# Changing a nanobody against a Prevotellaceae helicase associated domain-containing protein

The target was a helicase associated domain-containing protein from Prevotellaceae, possibly just one domain of it.

Target sequence: MTQSERWQMQYGQVMAFIATNHRRPSKYYAEERLLWHWLRRNIKLMSKGELPIERKEKFEALIALDEKYRRVNQFK

Starting nanobody, numbered sequentially along the chain: QVQLQESGGGLVQAGGSLRLSCAASGRTDSIGSYGWFRQAPGKEREFVAAVFVSIDYTYNADSVKGRFTISRDNAKNTVSLQMNSLKPEDTAVYYCAANPKYSINVGDFKYWGQGTQVTVSS

A model of the two together, with the target as the first chain:
Amino acid sequence: MTQSERWQMQYGQVMAFIATNHRRPSKYYAEERLLWHWLRRNIKLMSKGELPIERKEKFEALIALDEKYRRVNQFK
Amino acid sequence: QVQLQESGGGLVQAGGSLRLSCAASGRTDSIGSYGWFRQAPGKEREFVAAVFVSIDYTYNADSVKGRFTISRDNAKNTVSLQMNSLKPEDTAVYYCAANPKYSINVGDFKYWGQGTQVTVSS
Repeated sequence: MTQSERWQMQYGQVMAFIATNHRRPSKYYAEERLLWHWLRRNIKLMSKGELPIERKEKFEALIALDEKYRRVNQFK
Repeated sequence: QVQLQESGGGLVQAGGSLRLSCAASGRTDSIGSYGWFRQAPGKEREFVAAVFVSIDYTYNADSVKGRFTISRDNAKNTVSLQMNSLKPEDTAVYYCAANPKYSINVGDFKYWGQGTQVTVSS
């Protein structure tokens, strides 16, 4: 599996997590910790302008989904 | 324990189409993703496509993008691979694979089928 393919699979796992749980993965749960590390790393790369161009659209959609649920949770 | 069984392989002419199916049984509620892999003679197994439970996201390897489509029928516990515009270089044994929910090991899926042969003649 190439590095690009691995990223796409990990993206799918984090997207599925957020879509199912209506929140991002947490470092405080052992089964979520690696997903949390992946998410944190990519947020950092994006903020530095270092996220590869082929990943930007998908990662922005992931962040948008996370922000959508964060706003909903604030009004609960 | 999850079991995977592929079907739909065979001989097809270049430019033709073929549809592979994968039936999943056992503890399928523990599965978070499914994939298709292929292995040609003398080559390492390569990733083809993946689909994820609970989201409308699929990913195809660049070599098959635009030609192959992976899909999932949750009600039937089946995963399909529609293969269009087939080329002789698509000749391989095709494997269905599955991974548990939240799995960290995306490079090596946990469950594997036994494979189905696809042969594309020129």

Every structure and binding effect described here was computed, and none was measured.

## K101P

We began in the binder's CDR3 with K101P, and predicted affinity rose sharply. The lysine had made no steady contact, and the proline only grazed target Q13, so the action was elsewhere. Binder Y102 gained a backbone hydrogen bond to target Q13 and packing on A16, and binder Y57 gained a hydrogen bond to target K58, although binder F37 let go of target M1. Proline restricts the backbone, so it may have held the loop in a useful shape. This variant became the running best.

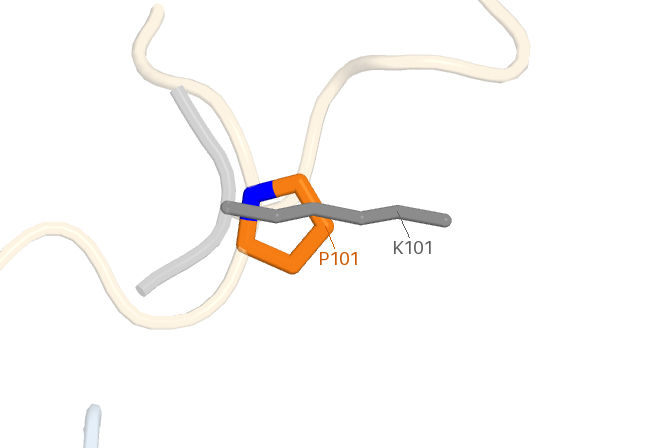
K101P, with no target residue near enough to draw; close-ups show the old side chain in gray, the new in orange and target residues in blue. In every panel, a dashed line is a polar contact in that particular model; the text goes by what most predictions agree on, which may be fewer bonds.

## I104T

Further along CDR3, I104T was predicted to bind worse. The isoleucine had rested on the target's helical L34 and L35, and the threonine reached only L34. Binder Y102 also lost its new contacts with target Q13 and A16. A smaller, more polar side chain was probably a poor partner for these leucines, and I104 stayed.

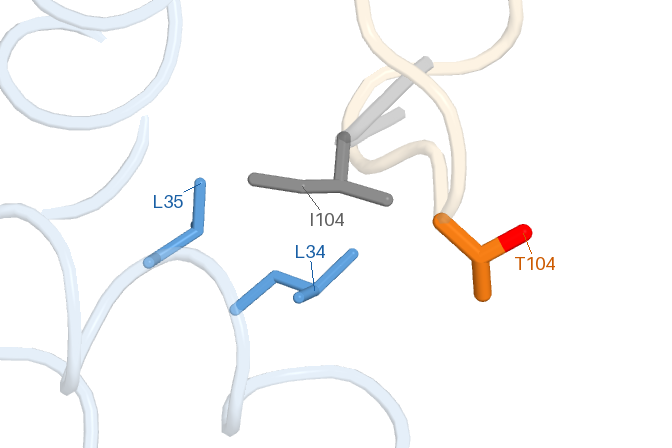
I104T beside target L34 and L35.

## S54V

Over in CDR2, S54V came out behind in the prediction. The serine had hydrogen-bonded to target T20, while valine, with no hydroxyl, packed on A19 instead. Binder Y102 again lost its hold on target Q13 and A16, and binder D62 formed a backbone hydrogen bond to target E5 that brought like charges together. With so much shifting, the cost could not be pinned on the missing hydroxyl.

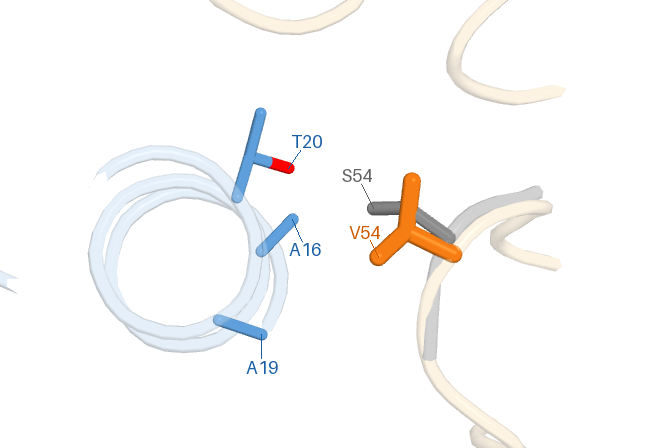
S54V with target A16, A19 and T20.

## Y102E

Back in CDR3, Y102E was predicted to be strongly deleterious. The tyrosine had lain against target A16 and F17 and bonded through its backbone to Q13. Glutamate gave all that up and merely brushed target E31, another acid. Binder Y57 lost its bond to target K58, and binder D62 again approached target E5. The likely problem was putting a charge where a broad ring had covered nonpolar surface.

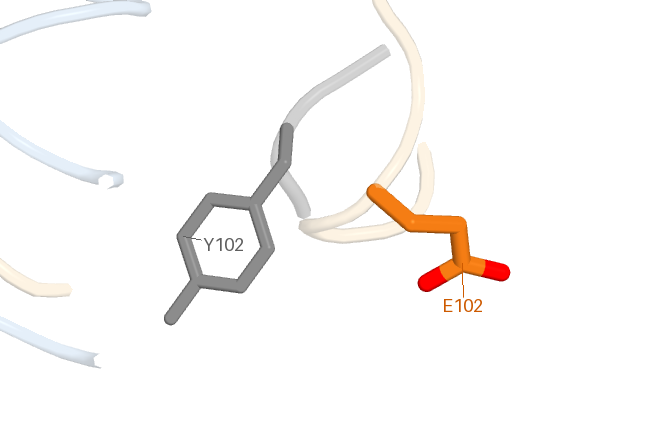
Y102E, with the old binder laid onto the new pose and no target residue near enough to draw.

## S54T

The CDR2 change S54T was predicted to be neutral. Threonine kept a hydroxyl but not the hydrogen bond to target T20, making only glancing contact with A16 and T20. That bond, it seemed, was dispensable. The running best kept its serine.

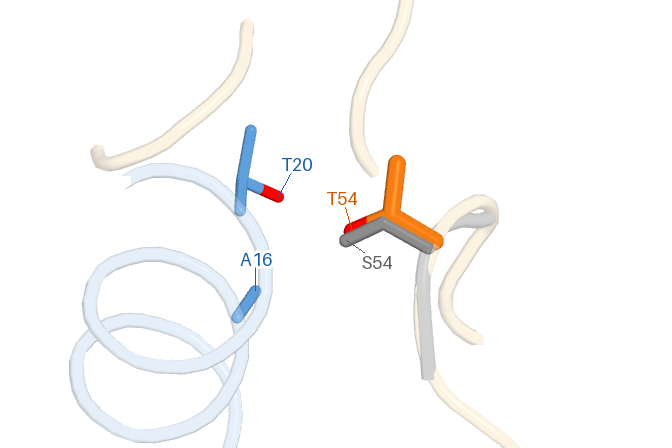
S54T next to target A16 and T20.

## Y57N

With Y57N, also in CDR2, predicted affinity fell steeply. Consider what the tyrosine had been doing: it hydrogen-bonded to target Q8, backbone included, and to K58, while packing on Y11, G12 and K58. Asparagine held no steady contact at all. Binder Y59 also shifted from target E5 to M9, and binder D62 came close to target E5. Asparagine can form hydrogen bonds, but presumably lacked both the reach and the flat surface needed here.

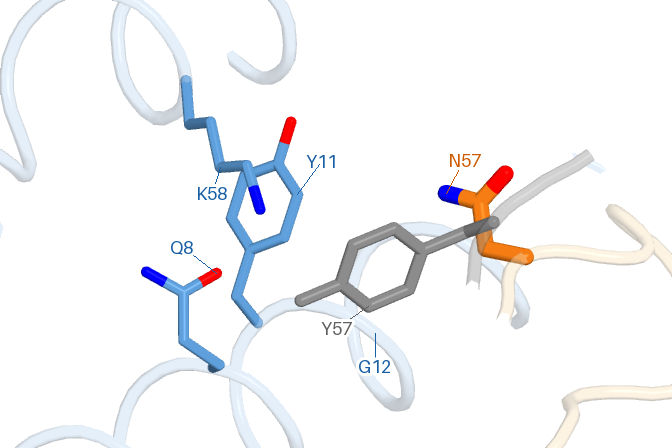
Y57N with target Q8, Y11, G12 and K58.

## S103D

S103D, in CDR3, was predicted to be beneficial. The contacts did not explain why: the serine had made a backbone hydrogen bond to target Q13, and the aspartate only just touched that residue. An effect on the loop's shape or on longer-range electrostatics was possible. D103 joined P101 in the running best.

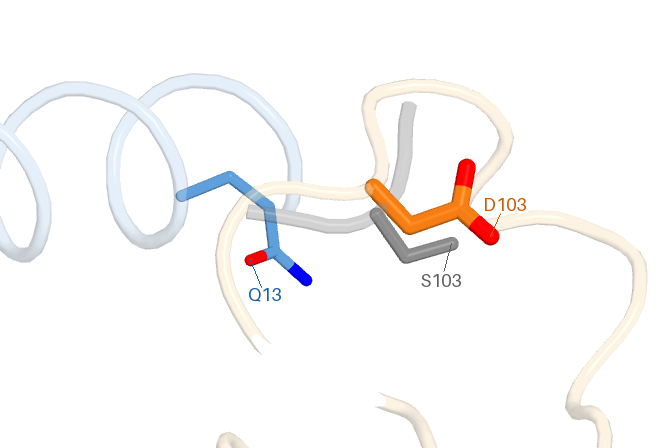
S103D beside target Q13.

## N99L

Next came N99L in CDR3, and it came out ahead in the prediction. The asparagine had lightly touched target Q13, and the leucine lightly touched both M9 and Q13. Next door, binder P100 gained a backbone hydrogen bond to target Q13, while binder S54 lost its bond to target T20. A nonpolar side chain may have sat more comfortably near the methionine and helped settle the loop. The running best now carried L99, P101 and D103.

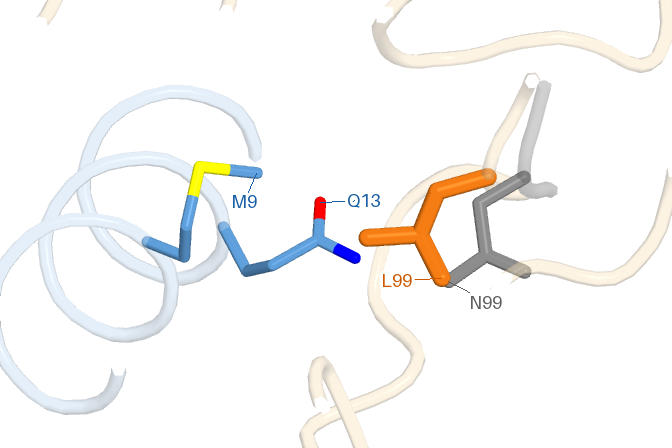
N99L with target M9 and Q13.

## Y102T

The CDR3 variant Y102T was predicted to bind worse. Threonine kept the packing on target F17 and L35, but lost A16, the backbone bond to Q13 and the tyrosine's hydrogen bond to N21. Binder Y57 also weakened its contacts with target Q8 and K58. New contacts, from binder S33 and L99 to target Q13 and from binder S54 to target T20, did not make up the difference. As with glutamate, the missing ring was a plausible cause.

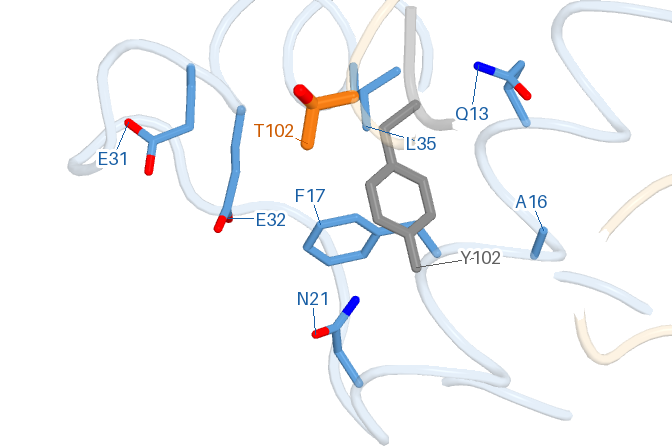
Y102T among target Q13, A16, F17, N21, E31, E32 and L35.

## S54V alongside L99, P101 and D103

When S54V was made on this newer running best, predicted affinity held about level. By now the serine only skimmed target A16 and T20, and the valine did the same. This time binder Y102 kept its contacts, which might explain why the earlier penalty did not return. Notice that the same change fared differently in a different background. S54 remained.

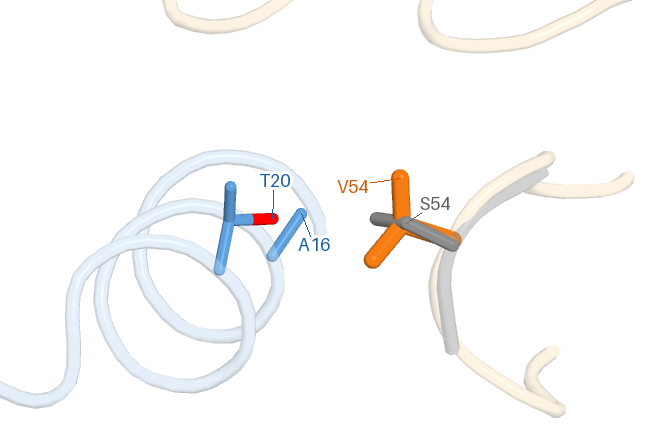
S54V near target A16 and T20.

## D103E

Lengthening the CDR3 acid with D103E was predicted to be neutral. In the running best, D103 now made a backbone hydrogen bond to target Q13, and glutamate preserved it. A bond made by the main chain need not depend on side-chain length. The aspartate stayed.

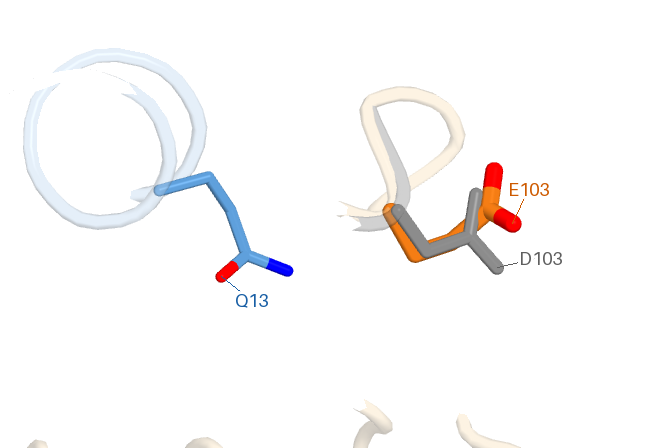
D103E beside target Q13.

## F52H

In CDR2, F52H lowered predicted affinity. The phenylalanine had spread across M9, G12 and Q13 on the target helix. Histidine still packed on G12 and made a hydrogen bond to Q13, but it lost M9. Glycine leaves a flat patch on a helix, and a larger, nonpolar ring apparently served that patch and the nearby methionine better than a polar one.

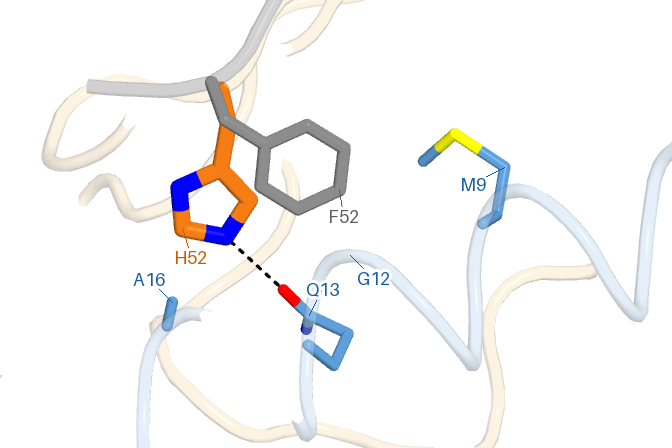
F52H against target M9, G12, Q13 and A16.

## F52D

At the same position, F52D came out far behind in the prediction. The binder could no longer be placed on the target with confidence, so there were no new contacts to interpret. Aspartate offered a small, charged group in place of the ring that had covered target M9, G12 and Q13. Together with histidine, it suggested a need for nonpolar bulk, and F52 was retained.

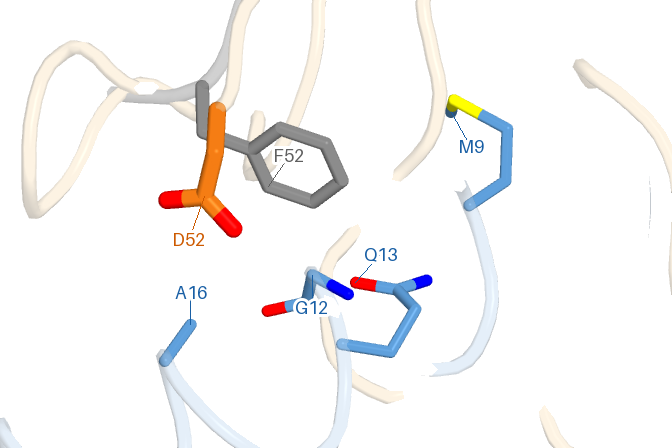
F52D, with the variant laid onto the earlier design's pose, beside target M9, G12, Q13 and A16.

## S33T

Turning to CDR1, S33T left predicted affinity essentially unchanged. The serine had grazed target M9, and the threonine hydrogen-bonded to Q13. Meanwhile binder P100 lost its backbone bond to that same glutamine. One partner may simply have replaced another, and the change was not carried forward.

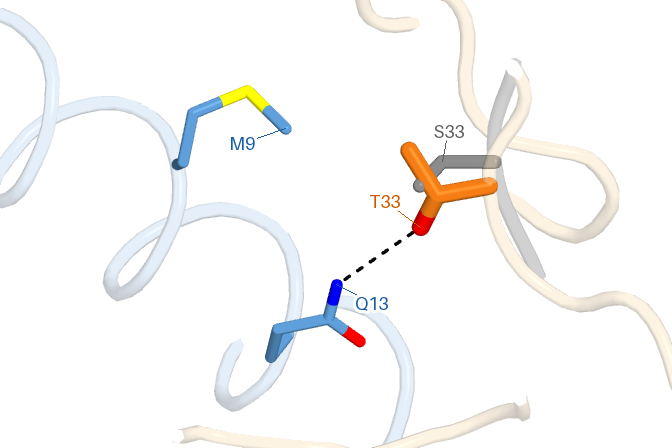
S33T with target M9 and Q13.

## L99R

In CDR3, L99R was predicted to bind much worse. Like leucine, arginine made only faint contact with target M9 and Q13. The losses lay elsewhere: binder P100's backbone bond to target Q13 disappeared, as did binder Y57's packing on target Q8 and K58. A long, charged side chain may have been hard to accommodate here, disturbing the fit of both loops. L99 stayed.

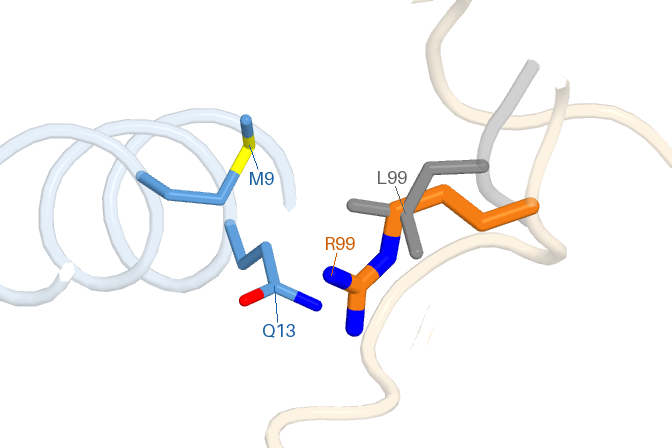
L99R near target M9 and Q13.

## I104F

Enlarging a CDR3 side chain with I104F was predicted to be neutral. The isoleucine by now packed on target Q10, L34, L35 and W38, with a backbone hydrogen bond to Q10. Phenylalanine kept that packing and extended it to Q13 and V14, but lost the bond. Set beside threonine, this suggested that the site wanted a sizable hydrophobic group and that isoleucine was already enough, so it stayed.

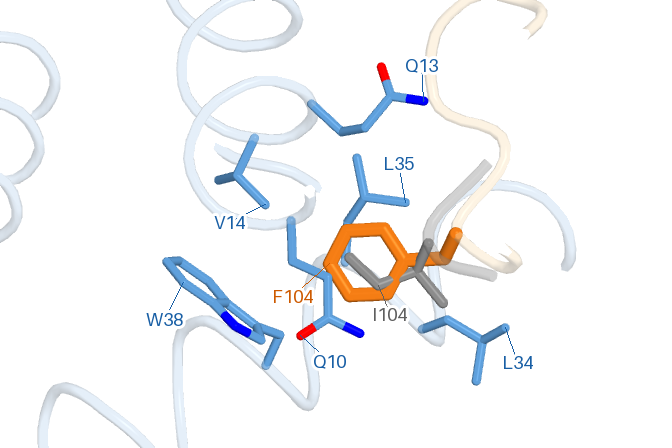
I104F among target Q10, Q13, V14, L34, L35 and W38.

## S54Y

For S54Y in CDR2, the prediction showed no real difference in binding. The tyrosine packed on target T20, which the serine had only brushed, and binder Y102 gained a hydrogen bond to target T20 too. Those extra contacts brought no clear return, as one might expect at the rim of an interface. The running best was unchanged.

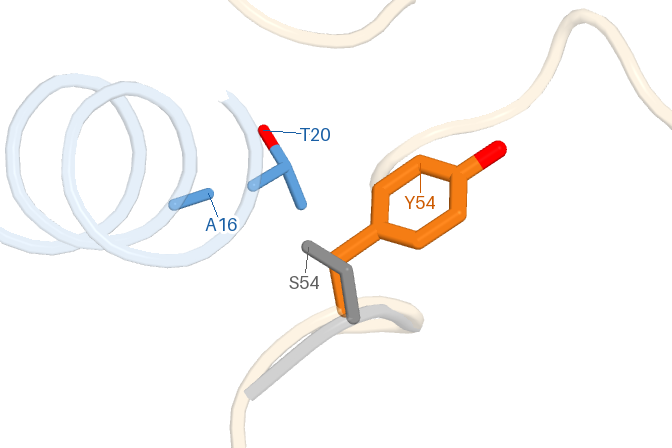
S54Y beside target A16 and T20.

## Y102F

Removing a hydroxyl in CDR3 with Y102F came out about even in the prediction. Phenylalanine kept the backbone bond to target Q13 and the packing on A16 and F17. It added T20, while losing L35 and the hydrogen bond to N21. Compared with glutamate and threonine, this pointed to the ring as the important part. The tyrosine was kept.

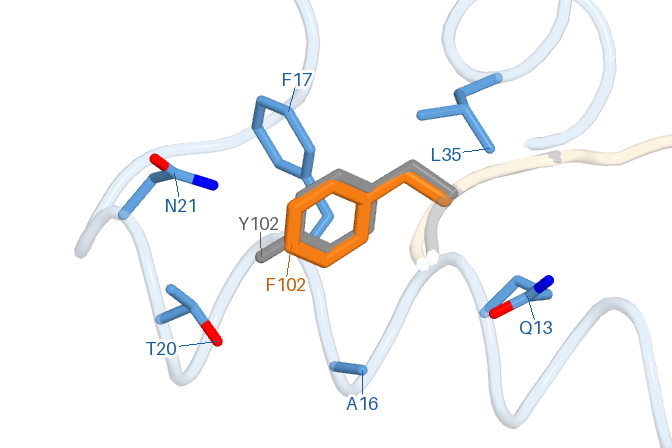
Y102F with target Q13, A16, F17, T20, N21 and L35.

## P100Y

The CDR3 change P100Y was predicted to be neutral. Tyrosine made the same backbone hydrogen bond to target Q13 as proline had, and binder V106 picked up packing on target M1. With the main chain making the contact, the side chain seemed to matter little. P100 remained.

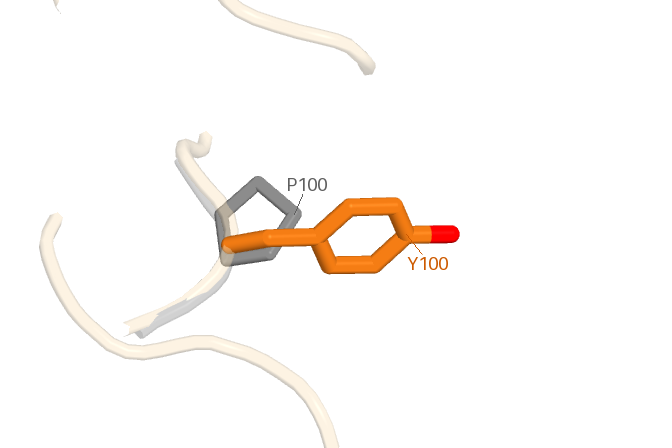
P100Y, with no target residue near enough to draw.

## What this target wants from a binder

The best design overall carried K101P, S103D and N99L. It had a confidently modelled interface and was predicted to bind far better than the starting nanobody.

Final sequence: QVQLQESGGGLVQAGGSLRLSCAASGRTDSIGSYGWFRQAPGKEREFVAAVFVSIDYTYNADSVKGRFTISRDNAKNTVSLQMNSLKPEDTAVYYCAALPPYDINVGDFKYWGQGTQVTVSS

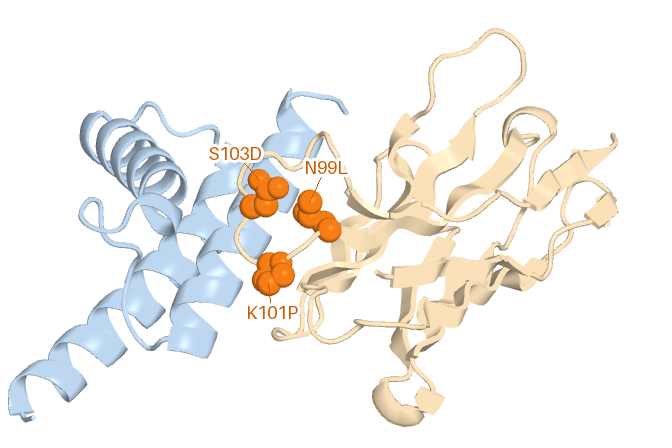
The whole final complex, with the target in pale blue, the binder in pale orange and the side chains that differ from the start as orange spheres.

So what did the predictions favor? Above all, they favored rings laid along the target's helical surface. Binder position 52 preferred phenylalanine over target M9, G12 and Q13. Position 57 preferred tyrosine, which both packed on the target and hydrogen-bonded to its Q8 and K58. Position 102 accepted tyrosine or phenylalanine against target A16 and F17. Position 104 needed a hydrophobic side chain, isoleucine or phenylalanine, for target L34, L35 and W38. Binder F47, A50, I55, Y59, V106 and F109 supplied further packing, much of it around target M9, but were never varied.

The predictions also favored a CDR3 whose backbone could meet target Q13, as it finally did at binder positions 100, 102 and 103. All the retained changes lay in this stretch: proline at 101, leucine at 99 and aspartate at 103, where glutamate did about as well. None made much direct side-chain contact, so they may have worked by shaping the loop. Binder positions 33 and 100 tolerated the changes tried, as did 54 in the final background.

The things to avoid, by these predictions, were smaller polar or acidic replacements for the binder's rings at 52, 57 and 102, threonine at 104, and arginine at 99. An added hydrogen bond or a broader contact was not, by itself, enough to raise predicted affinity.